The target is a translation elongation factor-like protein.

Target sequence: MPQLEKVGEVTHYYTRIGVAVVRVTAPLRVGDRIAIKGHTTSFEQTVESMQIEHEAIEEAKPGDLIGLKVVDRVREGDIVYKVVE

Starting antibody Fv, numbered sequentially along each chain: VH: EVQLLESGGGLVQPGGSLRLSCAASGFTLRRYSMAWVRQAPGKGLEWVSLLLAFDGDMYYADSVKGRFTISRDNSKNTLFLQMNRLRVEDTAVYFCVRLIFSGGFYFDLWGRGTLVTVSS VL: DIQMTQSPSTLSASVGDRVTMTCRASQTISKYLAWYQQKPGKAPKLLIYQASTLQSGIPSRFSGSGSGTEFTLTISSLQPDDVATYYCQQTYDLFTFGLGTKVEIK

Computed backbone of the complex, before any changes:
């Protein structure tokens, strides 16, 4: 059974370009498998691209406020989980 | 020094085409989302196009959709705007703009602009 | 689409005066707002982002406040170098600019 570790919370979503703003609460890396869940949200994806400040990043750390490209709609308050084996 | 320099503006007749260039120096253009913003003479600012660094996808304001194409050449560190089927209302100074992501998108670096005049 | 309304359209003040201008959004934009300064014949320059964060290199006499639908830009002591047009921009749903507030010295 896959396990889910909370790694962040969605604080905003740019609908027309598919970018979520995520407050990170645990380490998250490009290539990680994630699940995003909320009242109306439930899907999985691989982290393909993240940005902080003015550049792409490989790893996000607790406390970071990042941009995350997402494959489906998210809403403020949705939780981002890392999928762990 | 970090800067953006636009070129390629000029006088063109309605229905014509023009290609704008924006040379980036002091930073790697590919690492940033980039945009074009225009300002008609004596008027305010209007966002035109976005090239998203996250995935390379391109977005356009409704007023230019289907006529303008944003692109880049990473080997030359240069952004482009191809403008086809130009209209008089496209007359403006066109600014190349770099975006930063700091909890949201913001336009932190602007070029000097290049004037496009569409007139018979 | 989100409309941005700036007031006043023109503002005249004396050197040293405290200057305040407003920007209103047609719907809530949380804190996704930026302020830009543009001098005649020049490109705009970012002053404030996230409604209240001062951009690096901008004098501390500039400040921004507000959230939701109403925002203000304040210049605590107007200087001759501050003669410009000031634009607000929402960055909540792509990008829309206000029409600007032109600041002049009396």

The structures and outcomes that follow are all computed predictions, and none was measured in an experiment.

The first mutant combined heavy Ile100→Thr and Phe101→Asn in CDR-H3, and predicted binding went down. Ile100 had rested against the target's His54, which threonine only grazed. Asn101 kept the backbone hydrogen bond to target Glu53 but lost the phenyl ring's contacts with target Val21, Ile66 and Gly67. A small polar side chain probably suited that greasy patch poorly, though this mutant could not separate the two substitutions.

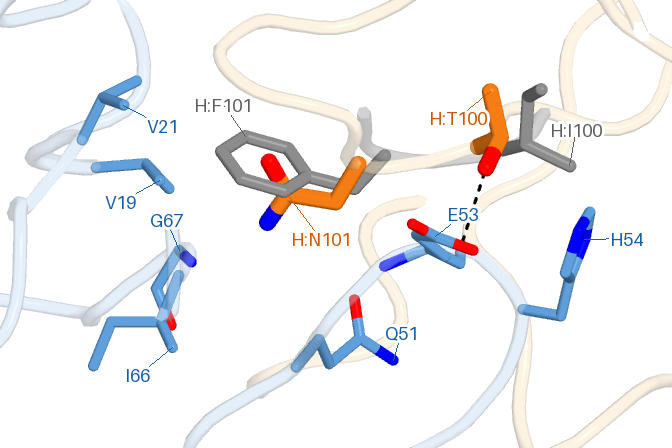
Heavy Ile100→Thr and Phe101→Asn near target Val21, Glu53, His54 and Ile66, with old side chains in gray, new ones in orange and target residues in blue. Throughout, dashed lines are the polar contacts of just the one model drawn; a bond that most other predictions lack is treated as absent in the text.

Our model estimated that heavy Tyr32→Ala, in CDR-H1, boosted binding. The tyrosine had leaned on target His54, and alanine hardly reached it, but three hydrogen bonds appeared: heavy Arg31 to target Ala56 through their backbones, heavy Ser33 to target Gln51, and heavy Arg98 to target His54. Removing the bulky ring may have let these neighbors settle closer. This mutant became the best design so far.

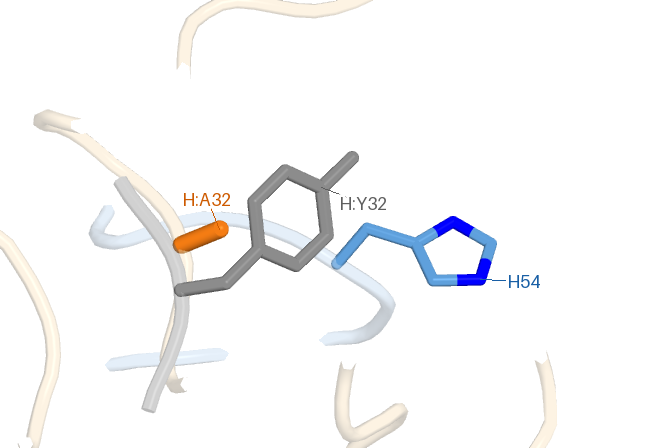
Heavy Tyr32→Ala beside target His54.

With heavy Asp108→Gln and light Tyr32→His swapped in, the antibody was predicted to bind about as well as the best design so far. Glutamine gave up the aspartate's hydrogen bond to target His54, and heavy Arg98 lost its bond there too. In CDR-L1, histidine lay against target His12 as the tyrosine had, one flat ring standing in for another. Neither substitution was kept.

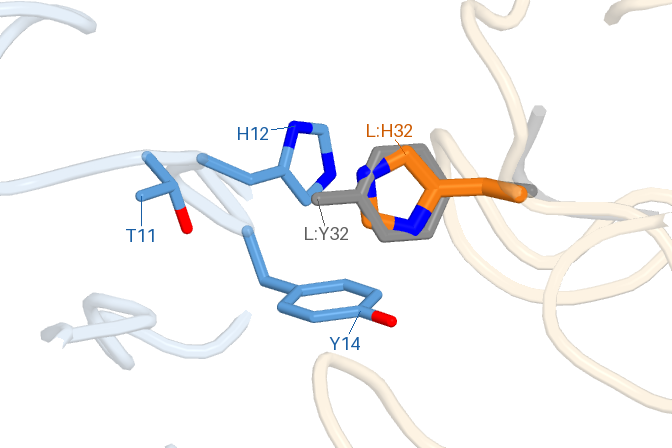
Light Tyr32→His with target Thr11, His12 and Tyr14.

With heavy Gly103→Val and light Tyr92→Met installed, the design proved a far inferior binder in the model. Valine pressed against target Leu65, which glycine had only brushed, and methionine preserved both the backbone hydrogen bond and the packing at target His12. The contacts did not explain the drop. CDR-H3 may have needed glycine's flexibility, or His12 an aromatic partner.

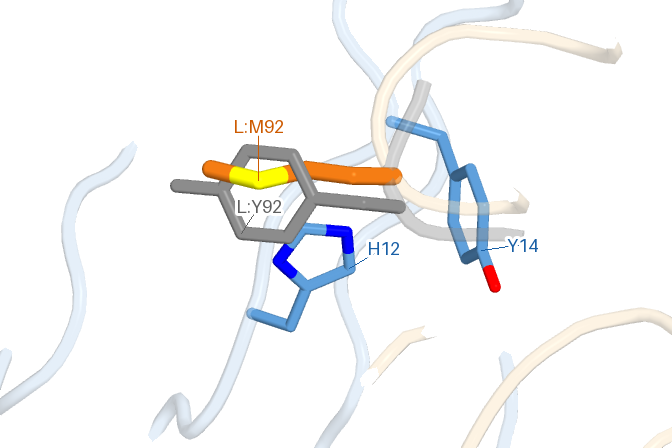
Light Tyr92→Met with target His12 and Tyr14.

The heavy Phe105→Thr mutant was predicted to bind less strongly than the best design so far. From CDR-H3, the phenylalanine had spanned target Tyr14, Ile17 and Val19. Threonine held on to Tyr14, backbone hydrogen bond included, but no longer reached the other two, and heavy Arg98 and Ile100 lost contacts with target His54. This hydrophobic surface seemed to need a large side chain to cover it.

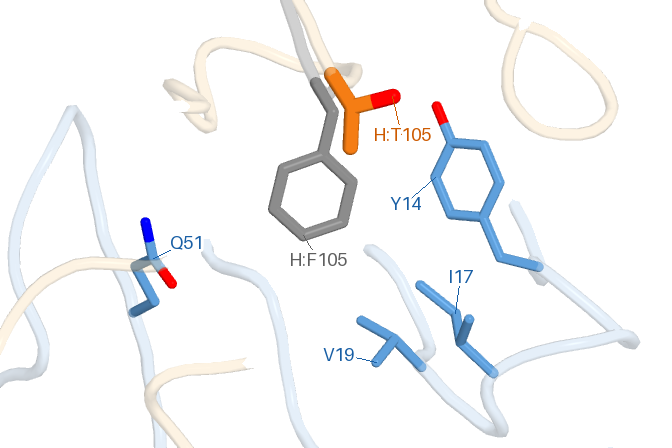
Heavy Phe105→Thr among target Tyr14, Ile17, Val19 and Gln51.

Predicted binding stayed put with heavy Arg98→Lys. Arginine had both packed against target His54 and hydrogen-bonded to it, whereas lysine bonded to its side chain and backbone. A few contacts slipped elsewhere, including the bond from heavy Asp108 to the same histidine. Either long, basic side chain apparently served here, and arginine was retained.

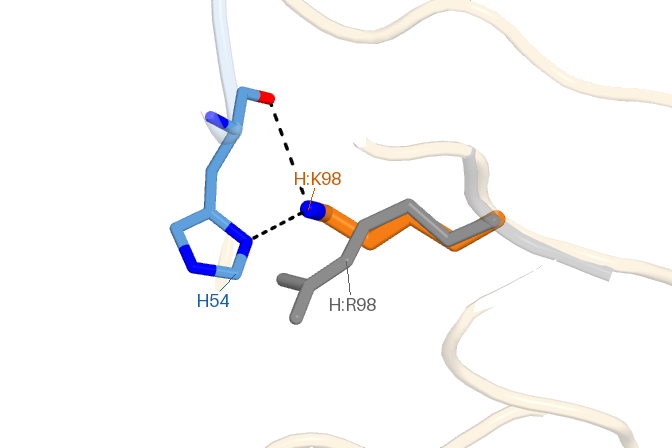
Heavy Arg98→Lys next to target His54.

Our model estimated that heavy Gly104→Lys sharply diminished binding. Neither residue made more than glancing contact with target Tyr14, but the surroundings suffered: heavy Leu50 and Phe105 both came away from target Ile17, and heavy Phe101 from target Ile52. Putting a long, charged side chain where there had been none probably distorted CDR-H3.

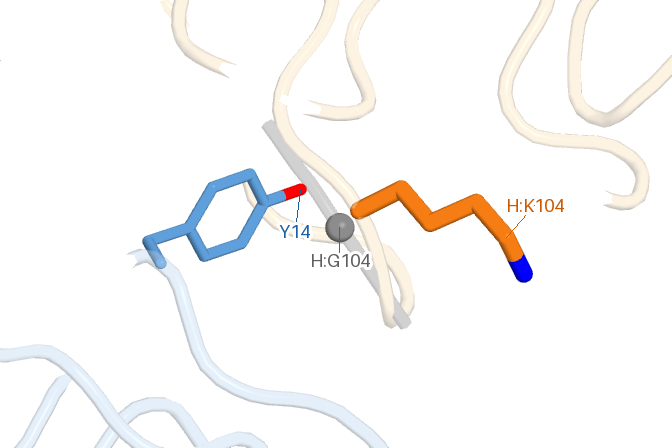
Heavy Gly104→Lys near target Tyr14.

Swapping in light Tyr92→Arg, in CDR-L3, gave a weaker predicted binder. Arginine still lay against target His12, but the backbone hydrogen bond to that residue was gone. Farther along the loop, light Asp93 lost its backbone bond to target Arg16, and light Leu94 left target Ile17. The tyrosine may have helped hold the whole loop in position.

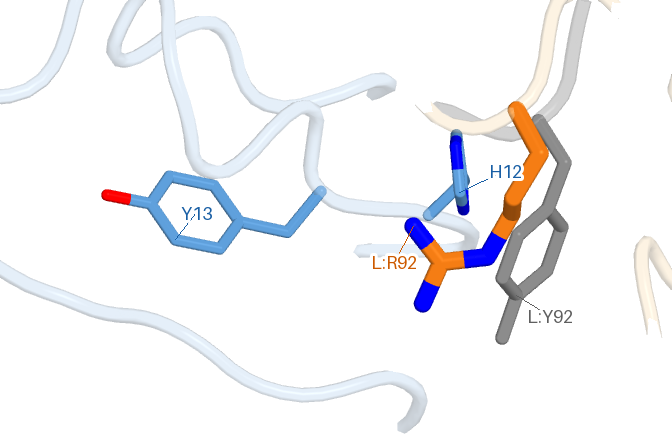
Light Tyr92→Arg with target His12 and Tyr13.

With light Leu94→Phe installed, the antibody was an inferior binder by prediction. Leucine had nestled against both Arg16 and Ile17 of the target, while phenylalanine touched only Arg16. Heavy Leu50 also lost its hold on Ile17. The rigid ring was presumably the wrong shape for a spot where both antibody chains gathered around one target side chain.

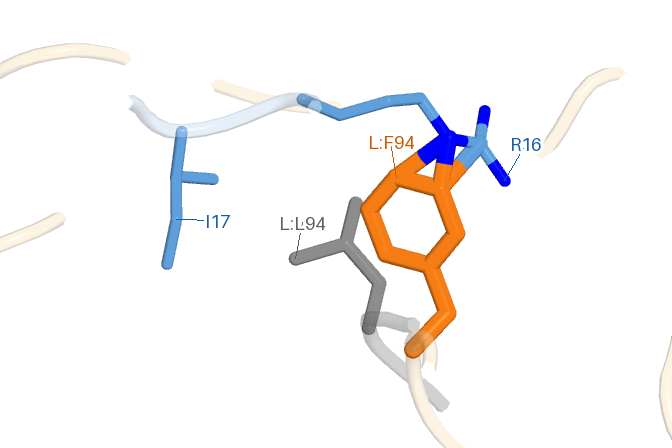
Light Leu94→Phe beside target Arg16 and Ile17.

Carrying heavy Ile100→Thr alone, the next mutant was computed to bind about as strongly as the best design so far, and was not kept. Isoleucine's packing against target Glu53 and His54 dwindled to a light touch, at little apparent cost. That pointed to Phe101→Asn as the likelier cause of the first mutant's decline, although that comparison had been made with heavy Tyr32 still present.

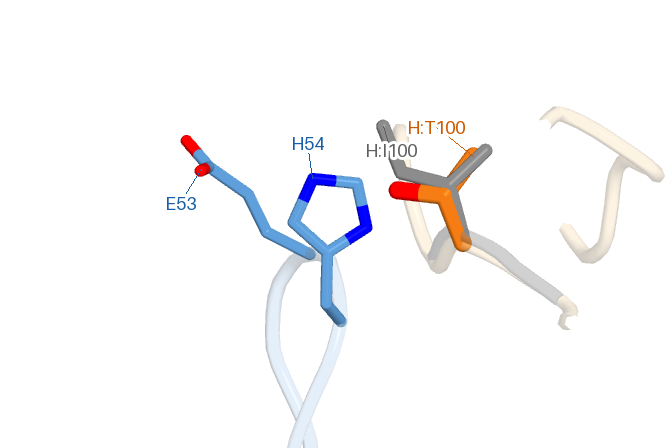
Heavy Ile100→Thr with target Glu53 and His54.

When heavy Tyr59→Ile was paired with light Tyr92→Leu, predicted binding fell steeply. In CDR-H2, Tyr59 had hydrogen-bonded to target Lys69 and the backbone of target Ile17. Isoleucine, lacking a hydroxyl, kept only the packing against Ile17. Leu92 preserved the tyrosine's contacts with target His12. The lost hydrogen bonds offered a plausible cause, but every mutant lacking light Tyr92 had fared worse, so either substitution could have contributed.

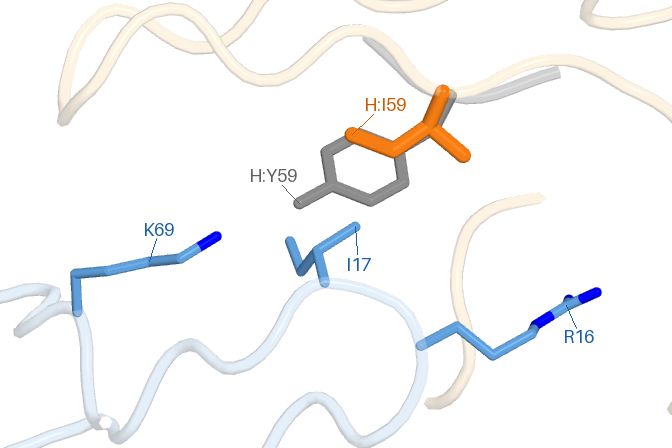
Heavy Tyr59→Ile near target Arg16, Ile17 and Lys69.

Our model estimated that heavy Phe105→Pro reduced binding. Proline still touched target Tyr14 but lost the backbone hydrogen bond to it, along with the contacts to target Ile17 and Val19. Threonine had kept that bond and still fallen short, so the missing hydrophobic coverage was the likeliest shared problem.

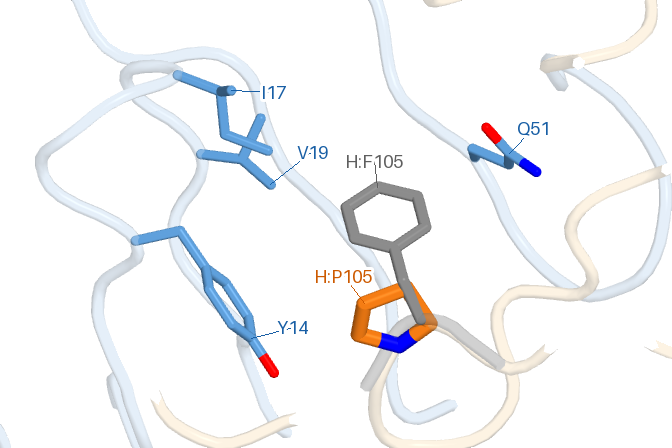
Heavy Phe105→Pro among target Tyr14, Ile17, Val19 and Gln51.

Swapping in heavy Ser33→Leu left predicted binding level with the best design so far. Serine's hydrogen bond to target Gln51 gave way to leucine packing against the same residue, while heavy Arg31 lost its packing on target Glu55 and heavy Phe105 its backbone bond to target Tyr14. The new contact may have roughly offset the losses, and serine stayed.

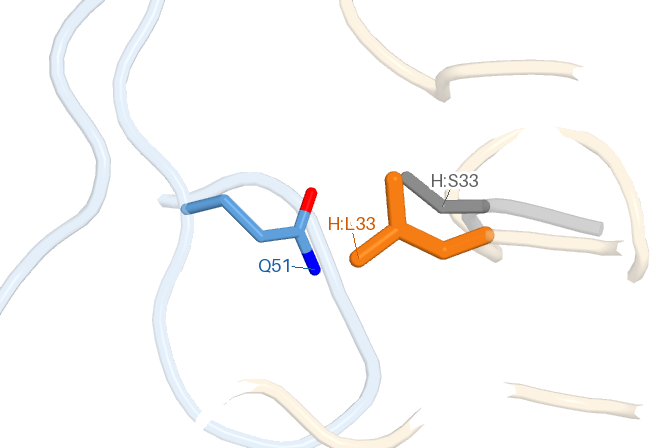
Heavy Ser33→Leu beside target Gln51.

With heavy Phe54→Leu in CDR-H2, the model indicated a superior binder. In the best design so far, Phe54 had merely skimmed target Ala56. Leucine settled against target Val19, Ser49, Met50 and Gln51 and made a backbone hydrogen bond to Ser49. Heavy Asp55 gained packing against target Lys69, as heavy Asp57 lost its salt bridge there. Phenylalanine had occupied this same patch in the starting design, so it could fit, but the smaller leucine perhaps sat there more readily. The substitution was carried forward.

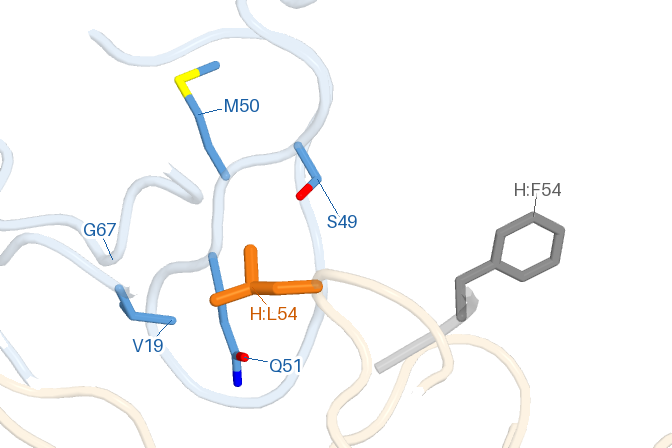
Heavy Phe54→Leu, with the old binder laid onto the new pose, near target Val19, Ser49, Met50, Gln51 and Gly67.

The mutant that added heavy Asp57→Ser and Phe101→Leu was predicted to bind more strongly than the best design so far. Asp57 no longer had a stable partner, and serine just brushed target Lys69. Leu101 touched fewer target residues than phenylalanine, but kept Gln51, Ile66 and the backbone bond to Glu53. Elsewhere, heavy Leu52 gained contact with target Val19, and light Tyr32 bonded to the backbone of target Thr11. Shedding an unpaired charge or trimming the ring while staying hydrophobic could each have helped. Both substitutions were kept, and neither could be credited alone.

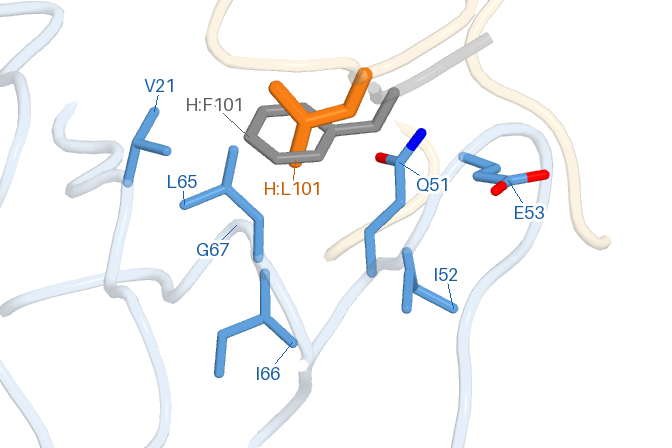
Heavy Phe101→Leu with target Val21, Gln51, Ile52, Glu53 and Ile66.

The best design overall therefore carried heavy Tyr32→Ala, Phe54→Leu, Asp57→Ser and Phe101→Leu, with the light chain unchanged. It had a confidently modelled interface and was predicted to bind far better than the starting antibody.

Final sequence: VH: EVQLLESGGGLVQPGGSLRLSCAASGFTLRRASMAWVRQAPGKGLEWVSLLLALDGSMYYADSVKGRFTISRDNSKNTLFLQMNRLRVEDTAVYFCVRLILSGGFYFDLWGRGTLVTVSS VL: DIQMTQSPSTLSASVGDRVTMTCRASQTISKYLAWYQQKPGKAPKLLIYQASTLQSGIPSRFSGSGSGTEFTLTISSLQPDDVATYYCQQTYDLFTFGLGTKVEIK

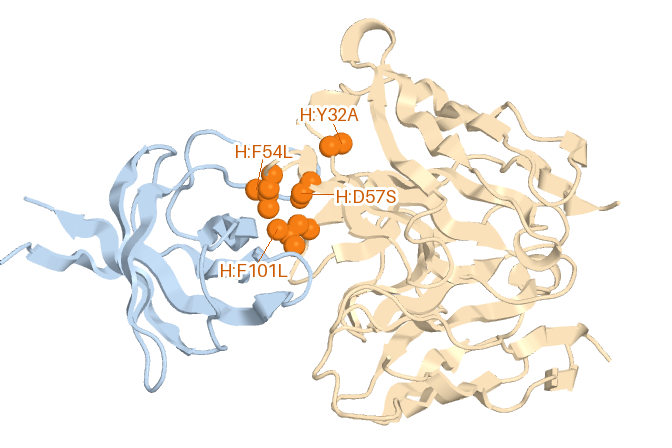
The whole final complex, with the target in pale blue, the binder in pale orange and side chains that differ from the start as orange spheres.

Against this target, the predictions favored hydrophobic side chains of the right size around its Tyr14, Ile17, Val19 and Ile66. That meant a large ring at heavy 105 and leucine at light 94 and heavy 54. At heavy 101, leucine or phenylalanine looked preferable to asparagine, though neither replacement was tried alone. A small residue at heavy 32 appeared to make room for hydrogen bonds to target Gln51, His54 and Ala56.

Around that core, the favored design kept tyrosine at light 92 against target His12 and at heavy 59 against target Ile17 and Lys69. It also kept three salt bridges: heavy Arg31 to target Glu55, heavy Asp55 to target Lys69, and light Asp93 to target Arg16. Heavy 33, 98, 100 and 108 and light 32 tolerated the alternatives tried. The predictions argued against shrinking heavy 105, putting a ring at light 94, replacing light Tyr92, or adding bulk at heavy Gly104 and, less certainly, heavy Gly103.